# Side-chain replacements in an antibody Fv directed at a GNAT family acetyltransferase

The target, a GNAT family acetyltransferase from Oscillospiraceae or possibly one domain of it, had this sequence: MFDMQKLVYFTEGNRFAGSHSEGGGLIRYRVEPDRENEKLLAWCWHEDLCFERAKEKSEESFPLTQEGLDALVLWLQERFEEHT

The starting antibody Fv had these heavy (VH) and light (VL) chains: VH: QVQLTESGPGLVAPSQSLSITCTVSGFSLTSYRVHWVRQPPGKGLEWLVVIGAVGNAKYNSALKSRLSISKDNSKSQVFLKMNSLQTDDTAMYYCARDTTMDYWGQGTTLTVSS VL: DIELTQSPATLSVTPGDSVSLSCRASQSISILLHWYQQKSHESPRLLIKYASFPHSGIPSRFSGSGSGTDFTLSINSVETEDFGMYFCQQSKSWPTTFGGGTKLEIK

Backbone model:
């Protein structure tokens, strides 16, 4: 359902931005690795604006592991369902 | 800095209603869900209800008929109402932010006694 | 509803001991398990989120492990300020639920 990169994409230092729309609802999201602290940093918002312009963002951090990435995707699904 | 603060009546007679308020700062109620959780004296934690960013709510099914939750985003306040109070509703009532409950208020005590 | 069973109910230890607290879920919750400490007369505070990821400002003697159904909170070299209640909470499914708690007390 949600477009997401594999864990290795993030352990290599790459950032990702995506979106999902369904039934008139929208979520946009950004994921960045913090390799020094072994985290995945995530933001999401429901405005149709880029990261820099969006005013109402949620944020969370997850372990930089496959289990953490899976939890991040579940977090995005929950935030989308809550907003629709 | 993120803060949550509960306020309520303290003492209420049986069969009456509870109204308590969670006032938040350091984050927007349009971005984070807020939970109510209670703890009877000397006992564990019981989840009551959550209100989400868009104002949707999910309730503990055992208490759903007696609970209602609402919020005022512009005042940064979340409101809990519980009807038909009984003595076993005596507890500390907390509000907490988000799924991981990363920030909690200090709690407000409710005593239900004649 | 997902039931969380914490054991033991009480741990009596001397400062400096290392301890492990157990939380078992009635069905798999992946890593969606969080640990809280509650000292006497205080609000709960988040210690560990997502089974193993420490919350900001939590002392390094606290660590968490597990996934699926079996989870452990470890405290390496218990300090006097660590006595109190410890709760686990799952966020996999609604309703979110808490375990019954483990009391850590001085021997």
């Amino acid at each position: 359902m949600f477009d997401m990169q594999k864990l290795v994409y993030f352990t290599e230092g790459n950032r990702f931005a995506g979106s999902h729309s369904e039934g008139g609802g929208l979520i946009r999201y950004r994921v960045e690795p913090d390799r020094e602290n072994e985290k995945l940093l995530a933001w999401c918002w429901h405005e149709d604006l880029c990261f820099e312009r969006a005013k109402e963002k949620s944020e969370e951090s997850f372990p930089l592991t496959q289990e953490g990435l899976d939890a991040l995707v579940l977090w995005l699904q929950e935030r989308f369902e809550e907003h629709t | 800095q993120v803060q949550l603060t509960e306020s309520g009546p303290g003492l209420v007679a049986p069969s009456q209603s509870l109204s308590i308020t969670c006032t938040v700062s350091g984050f927007s109620l349009t971005s984070y869900r807020v939970h109510w959780v209670r703890q009877p004296p000397g006992k564990g934690l019981e989840w009551l209800v959550v209100i989400g960013a868009v104002g949707n709510a999910k309730y503990n099914s055992a208490l759903k008929s007696r609970l209602s939750i609402s919020k005022d985003n512009s005042k940064s306040q979340v409101f809990l109402k519980m009807n038909s109070l009984q003595t076993d509703d005596t507890a500390m009532y907390y509000c907490a932010r988000d799924t991981t409950m990363d920030y909690w208020g200090q709690g407000t005590t409710l005593t239900v006694s004649s | 509803d997902i039931e969380l069973t914490q054991s033991p109910a009480t741990l009596s230890v001397t400062p400096g001991d290392s301890v492990s607290l157990s939380c078992r879920a009635s069905q798999s919750i992946s890593i969606l398990l969080h640990w809280y400490q509650q000292k006497s007369h205080e609000s709960p505070r988040l210690l560990i989120k997502y089974a193993s990821f420490p919350h900001s400002g939590i002392p390094s003697r606290f660590s968490g492990s597990g996934s699926g159904t079996d989870f452990t909170l470890s405290i390496n070299s218990v300090e006097t300020e660590d006595f109190g209640m410890y709760f686990c909470q799952q966020s996999k499914s609604w309703p979110t639920t808490f375990g019954g708690g483990t009391k850590l007390e001085i021997k």

Numbering is sequential along each chain and follows no antibody scheme. Antibody residues are labelled VH or VL. All structures and binding effects described here were computed, and none was measured in a laboratory.

## The site

The site on the target was rich in glutamate. It included a strand running from Ser58 to Pro63, the nearby Glu56 and Lys39, and a helical stretch from Glu67 to His83.

In the starting model, VH CDR-H1 lay against target Glu56 and Ser58, while VH Arg33 formed salt bridges with Glu78 and Glu82. VH Val54 rested on the end of the helix, and VH Asp98 paired with target Arg79. VL Ile31, Lys49, Tyr50 and Phe53 covered the region around target Glu60, Pro63 and Ala71.

Each variant was built on the template, meaning the best design up to that point, and compared with it.

## Variant 1: VH V54L + VL F53V

Against the starting template, the VH V54L + VL F53V variant won on predicted affinity by a large margin. In CDR-H2, the longer VH Leu54 kept valine's contacts with target Glu82 and His83 and also reached Thr84. In CDR-L2, VL Val53 still touched target Lys39 and Pro63, but exchanged Ser61 for Phe62. VL Ile31 gained contact with Pro63, while VH Thr99 lost its hydrogen bond to Glu78.

The smaller VL side chain may have let the light chain settle against the strand, although this comparison could not divide the credit. Both replacements entered the template.

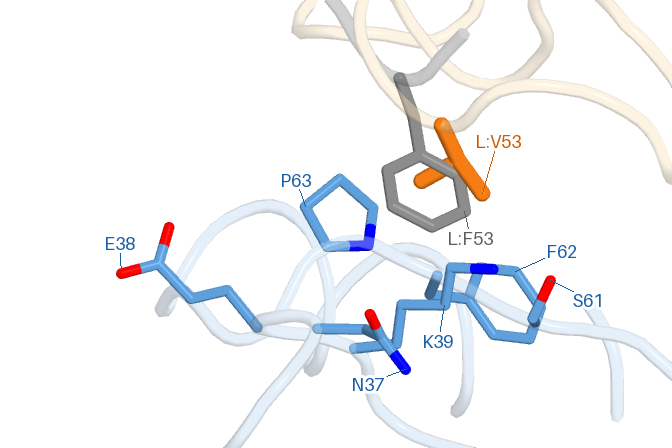
VL F53V beside target Lys39, Ser61, Phe62 and Pro63, with the old side chain gray, the new one orange and target residues blue. Only one of the repeated predictions is pictured each time, with dashes for its possible hydrogen bonds; the text follows the consensus of the predictions, so the two can differ.

## Variant 2: VL I31S

For the VL I31S variant, predicted binding deteriorated sharply. In CDR-L1, isoleucine had lain against target Pro63 and Glu67, whereas serine made no lasting contact. A few contacts appeared elsewhere, but VH Leu54 lost its packing against Glu82. A small polar side chain probably could not replace the nonpolar bulk at this position, and the template kept isoleucine.

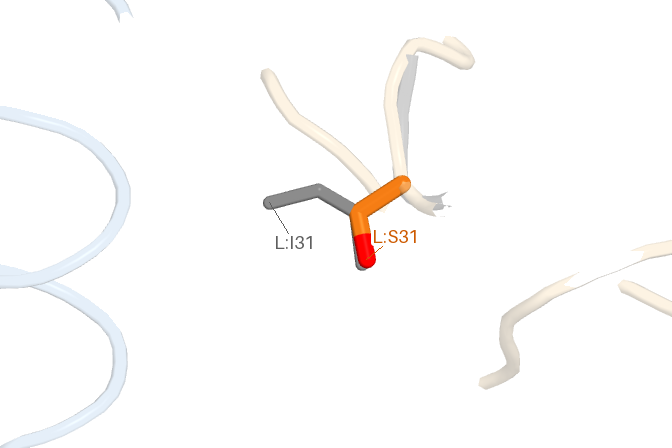
VL I31S, with the old binder laid onto the new pose and no target residue near enough to draw.

## Variant 3: VH S28K

With VH S28K, the antibody was predicted to bind about as before. Serine had only grazed target Glu56, while lysine lay against it and formed a salt bridge. Meanwhile, VL Lys49 lost its hydrogen bond to target Ser61. An ion pair at the edge of an interface often yields little, because water solvates both charges well, and that may have applied here. Serine stayed.

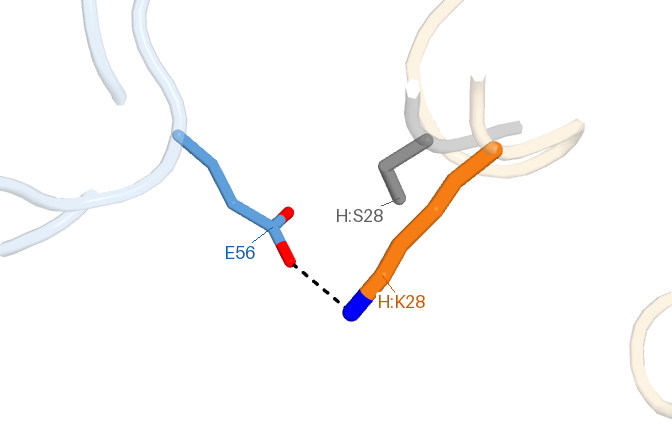
VH S28K beside target Glu56.

## Variant 4: VH S28V + VL V53F

According to the structural model, VH S28V + VL V53F decreased binding. VH Val28 made fuller contact with target Glu56 than serine had. The restored VL Phe53 again touched Ser61 in place of Phe62, and VL Lys49 no longer packed against Glu60. This reversal of earlier gains suggested that the ring fitted poorly, though the valine's share was not isolated. Neither replacement was kept.

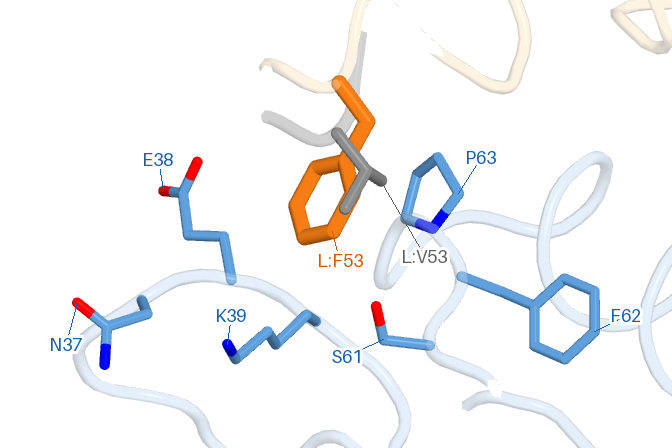
VL V53F beside target Lys39, Ser61, Phe62 and Pro63.

## Variant 5: VH R33N

Here VH R33N greatly lowered computed binding. Arginine had lain along target Glu82 and formed a salt bridge with it, whereas asparagine offered only a hydrogen bond. The likely cost was the loss of a long, positive side chain facing an acidic helix. The template was unchanged.

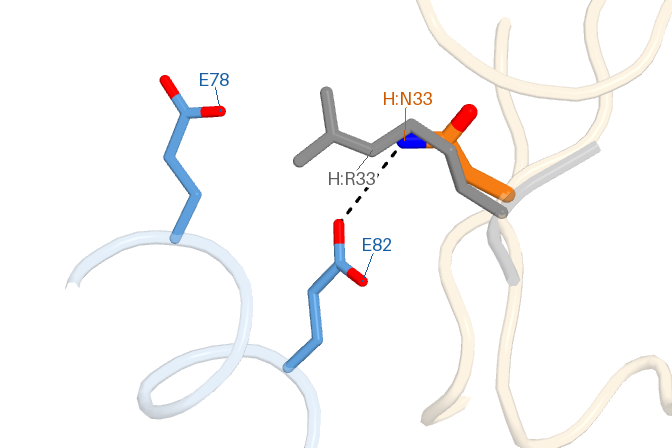
VH R33N beside target Glu78 and Glu82.

## Variant 6: VH S28Y + VH S31E

Against the template, VH S28Y + VH S31E lost on predicted affinity. VH Tyr28 rested on target Glu56. VH Ser31 had made backbone hydrogen bonds with target Ser58 and Arg79, and glutamate kept only the latter. It added a salt bridge to Arg79, but also brought negative charge close to Glu56. That repulsion may have outweighed the new ion pair, although tyrosine could also have contributed. Both were discarded.

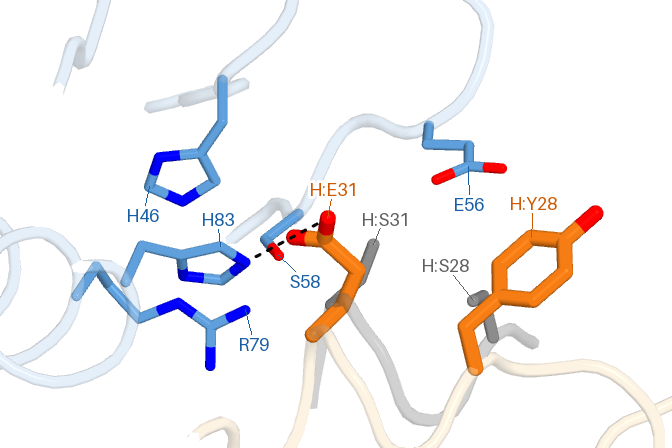
VH S28Y and VH S31E near target Glu56, Ser58 and Arg79.

## Variant 7: VH S31D + VH Y32D

For VH S31D + VH Y32D, modelled binding deteriorated severely. The original residues had supplied backbone hydrogen bonds to target Ser58 and Arg79 and a tyrosine ring against Ser58. The variant could not be placed on the target with confidence, so no new contacts could be assigned. Adjacent carboxylates facing an acidic surface were a plausible cause, and neither was retained.

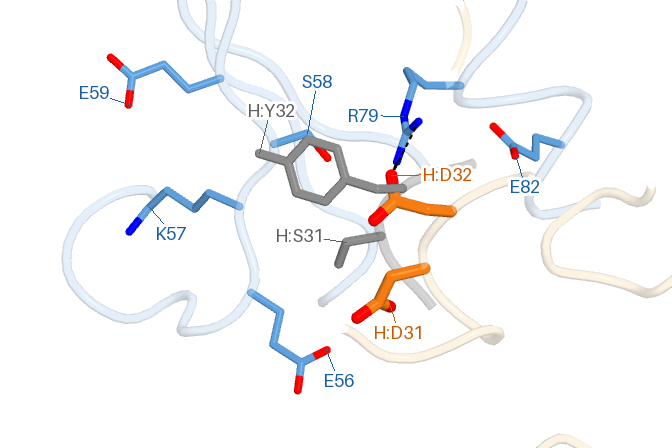
VH S31D and VH Y32D near target Glu56, Ser58, Glu59 and Arg79.

## Variant 8: VH S31L

With VH S31L, the antibody was predicted to bind more readily. Leucine lay against target Glu56, where serine had mainly offered backbone hydrogen bonds to Ser58 and Arg79. The gain came despite a lost contact between VL Val53 and target Lys39. Glutamate has a nonpolar stem, which leucine could probably cover without introducing charge repulsion. VH Leu31 joined the template.

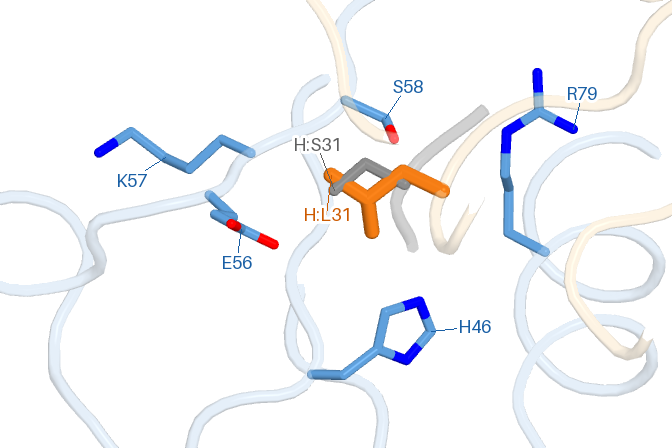
VH S31L among target His46, Glu56, Ser58 and Arg79.

## Variant 9: VH R33N

According to the structural model, VH R33N decreased binding on the updated template. Arginine had formed salt bridges with target Glu78 and Glu82, while asparagine touched and hydrogen-bonded to Glu82 alone. The penalty was smaller than in variant 5, but again suggested that a neutral amide could not substitute for positive charge. Arginine stayed.

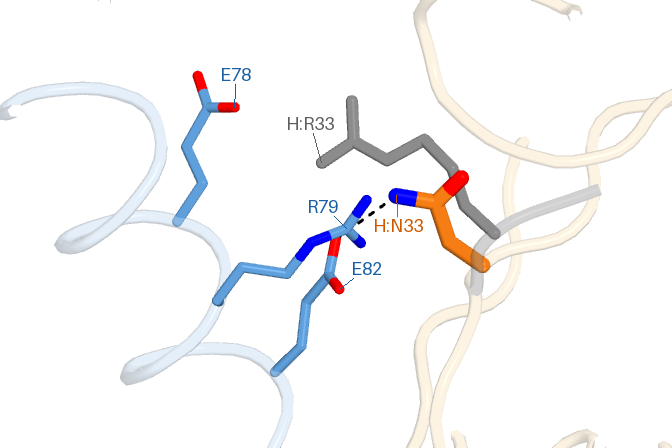
VH R33N near target Glu78, Arg79 and Glu82.

## Variant 10: VH Y32D + VH D98E

Here VH Y32D + VH D98E kept predicted binding roughly steady. VH Asp32 exchanged tyrosine's contact with target Ser58 for a salt bridge to Arg79. In CDR-H3, VH Glu98 preserved aspartate's bridge to Arg79, but its unfavorable neighbor became Glu82 instead of Glu60.

Gains and losses may have cancelled. Aspartate at VH 32 was evidently tolerable in this combination, so it was unlikely to explain variant 7 by itself. The template did not change.

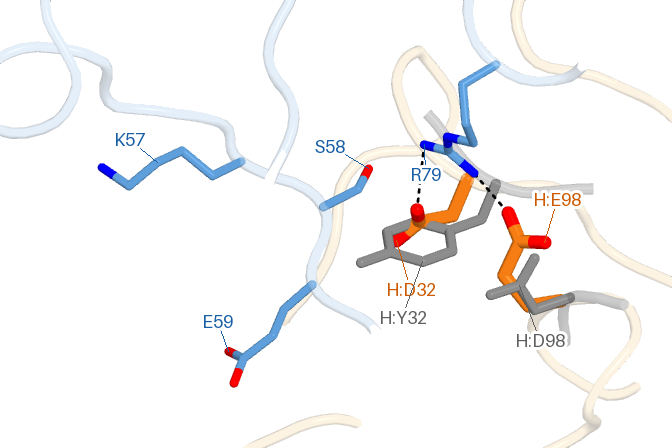
VH Y32D and VH D98E near target Ser58, Glu59 and Arg79.

## Variant 11: VH R33D + VH T99V

Against the template, VH R33D + VH T99V lost heavily on predicted affinity. VH Asp33 paired with target Arg79, but gave up arginine's bridges to Glu78 and Glu82 and placed a like charge near Glu82. VH Thr99 had only brushed Glu78, and valine found no stable contact. VH Leu54 also lost its backbone hydrogen bond to Glu82 and its contact with Thr84. Given the asparagine results, charge reversal was the likelier cause. Neither replacement was adopted.

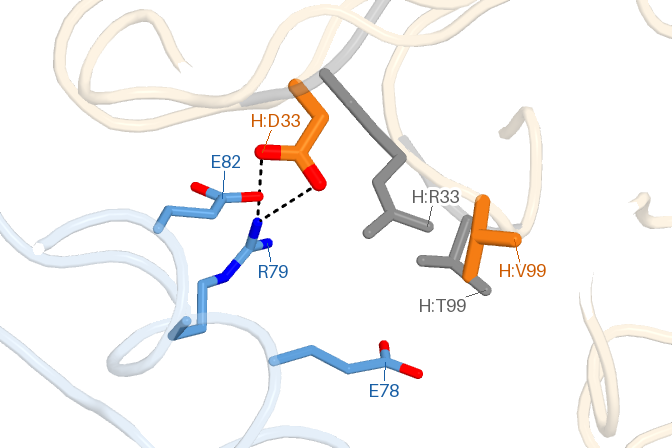
VH R33D and VH T99V near target Glu78, Arg79 and Glu82.

## Variant 12: VH S28M + VH D98G

For VH S28M + VH D98G, computed binding deteriorated markedly. VH Met28 made fuller contact with target Glu56, but VH Gly98 made no steady contact, removing both the salt bridge to Arg79 and the repulsion from Glu60. VH Arg33 lost its bridge to Glu78, and VH Leu54 lost its hold on Glu82.

The acidic side chain probably helped position the heavy chain, and glycine may also have loosened the loop, though its effect was not isolated. The template was retained.

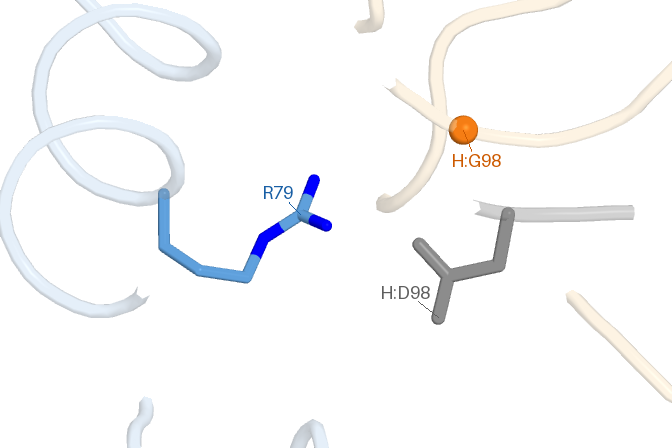
VH D98G beside target Arg79.

## Variant 13: VH R33K + VH L54K

With VH R33K + VH L54K, the antibody was predicted to bind more readily. VH Lys33 lay against target Glu82 and kept that salt bridge, although the one to Glu78 disappeared. VH Lys54 preserved leucine's packing and backbone hydrogen bond with Glu82. It traded nonpolar contacts with His83 and Thr84 for hydrogen bonds to the backbone of Glu81 and Thr84.

The C-terminal end of a helix exposes carbonyl oxygens and tends to favor nearby positive charge, which may explain why lysine suited this spot. The individual contributions were unresolved, and both lysines entered the template.

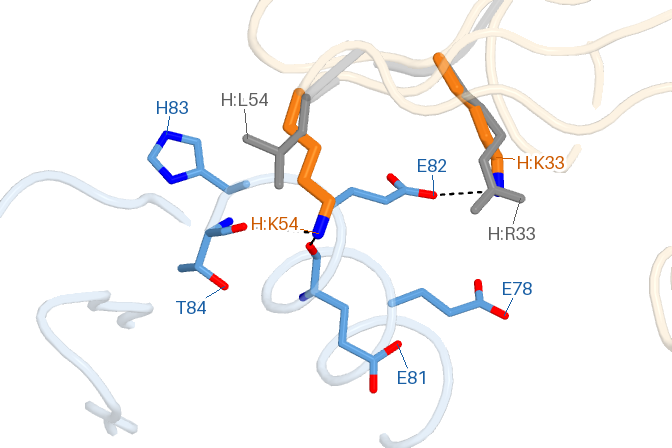
VH R33K and VH L54K beside target Glu78, Glu81, Glu82, His83 and Thr84.

## Variant 14: VH S28V + VH L31T

According to the structural model, VH S28V + VH L31T left binding essentially unaffected. VH Val28 gained contact with target Glu56. Leucine at VH 31 had covered Glu56 and made a backbone hydrogen bond to Arg79, whereas threonine only skimmed these residues and Ser58. VH Lys54 also lost its bond to Glu81. Valine may have taken over leucine's role at Glu56, but the pair offered no advantage and was not kept.

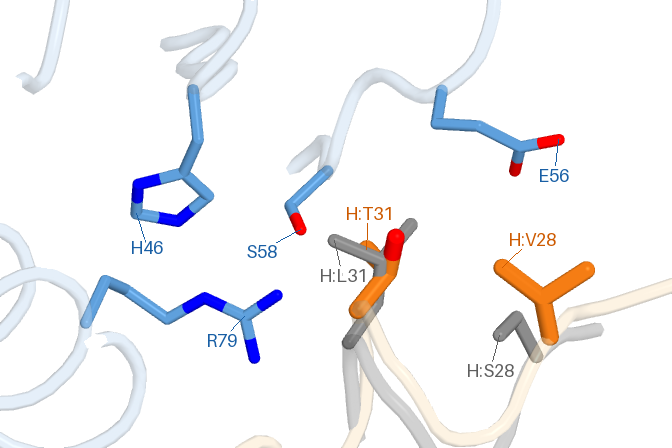
VH S28V and VH L31T near target His46, Glu56, Ser58 and Arg79.

## Variant 15: VL V53F

Here VL V53F lowered predicted binding drastically. Valine had fitted against target Lys39, Phe62 and Pro63. Phenylalanine kept only Pro63 of these and lay instead against Glu67, Gly68 and Ala71. Across the interface, VH Lys54 lost its hydrogen bonds to Glu81 and Glu82.

This variant isolated the position and agreed with variants 1 and 4. The ring was probably too bulky to let both chains sit well at once. Valine stayed.

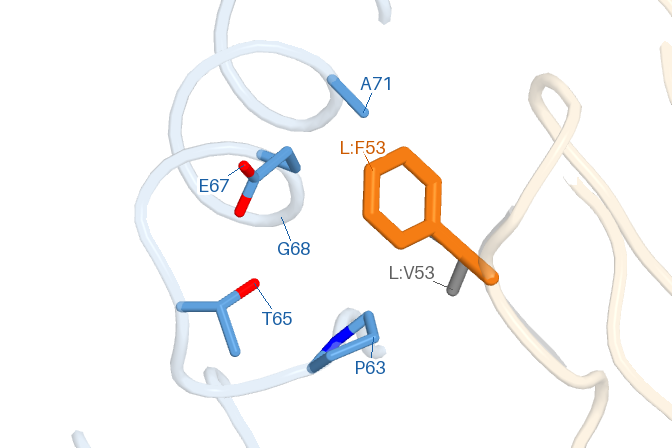
VL V53F near target Pro63, Glu67, Gly68 and Ala71, with the old binder laid onto the new pose.

## Variant 16: VL I31N + VL Y50S

Against the template, VL I31N + VL Y50S lost badly on predicted affinity. VL Ile31 had covered target Pro63, Glu67 and Ala71, and VL Tyr50 had spanned Glu60, Phe62, Pro63 and Ala71. Neither polar replacement maintained contact. The antibody shifted on the target, and VH Lys54 lost its hold on Glu81 and Glu82. As in variant 2, removing bulk from this largely nonpolar patch probably deprived the light chain of its footing. Both replacements were rejected.

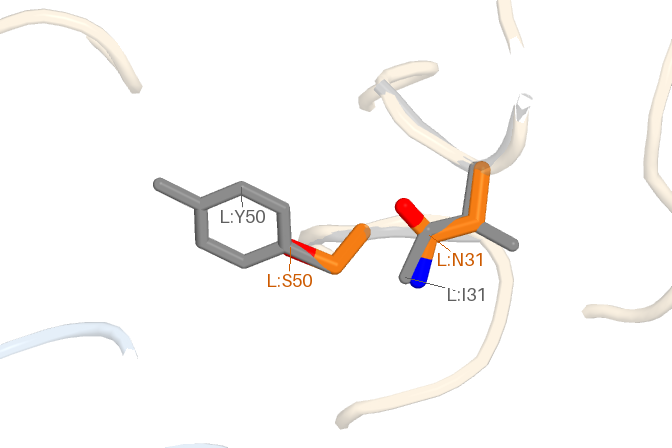
VL I31N and VL Y50S, with the old binder laid onto the new pose and no target residue near enough to draw.

## The final design

Variant 13 was the best overall, differing from the start by VH S31L + VH R33K + VH V54K + VL F53V. Its predicted binding was far stronger than that of the starting antibody, and its interface was modelled with confidence.

Its sequences were: VH: QVQLTESGPGLVAPSQSLSITCTVSGFSLTLYKVHWVRQPPGKGLEWLVVIGAKGNAKYNSALKSRLSISKDNSKSQVFLKMNSLQTDDTAMYYCARDTTMDYWGQGTTLTVSS VL: DIELTQSPATLSVTPGDSVSLSCRASQSISILLHWYQQKSHESPRLLIKYASVPHSGIPSRFSGSGSGTDFTLSINSVETEDFGMYFCQQSKSWPTTFGGGTKLEIK

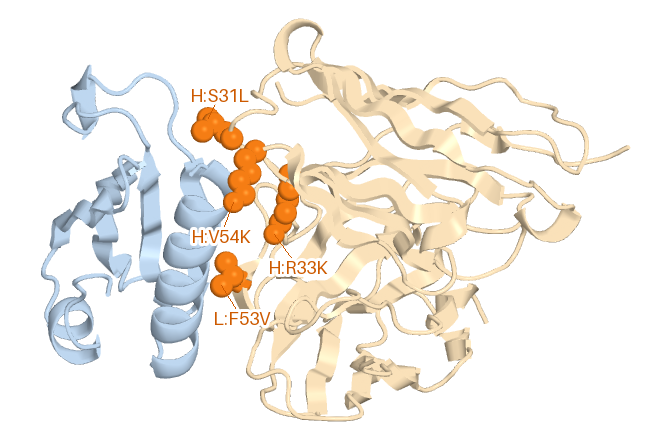
The whole final complex, with the target pale blue, the antibody pale orange and side chains that differ from the start as orange spheres.

## What this target wants from a binder

On the light chain, the predictions favored nonpolar coverage of target Phe62, Pro63 and Ala71, using isoleucine at VL 31, tyrosine at VL 50 and a compact valine at VL 53. VL Lys49 paired with nearby Glu60, but was never varied.

On the heavy chain, they favored a long, positive side chain at VH 33 facing target Glu82, together with lysine at VH 54 reaching the backbone at the helix end. They also favored leucine at VH 31 against Glu56, and keeping an acidic residue at VH 98 opposite Arg79. Extra contact from VH 28 brought no evident gain.

The predictions argued against phenylalanine at VL 53, small polar residues in the light-chain patch, and asparagine or aspartate at VH 33. With less certainty, since these came only in pairs, they also argued against acidic residues at VH 31 and glycine at VH 98.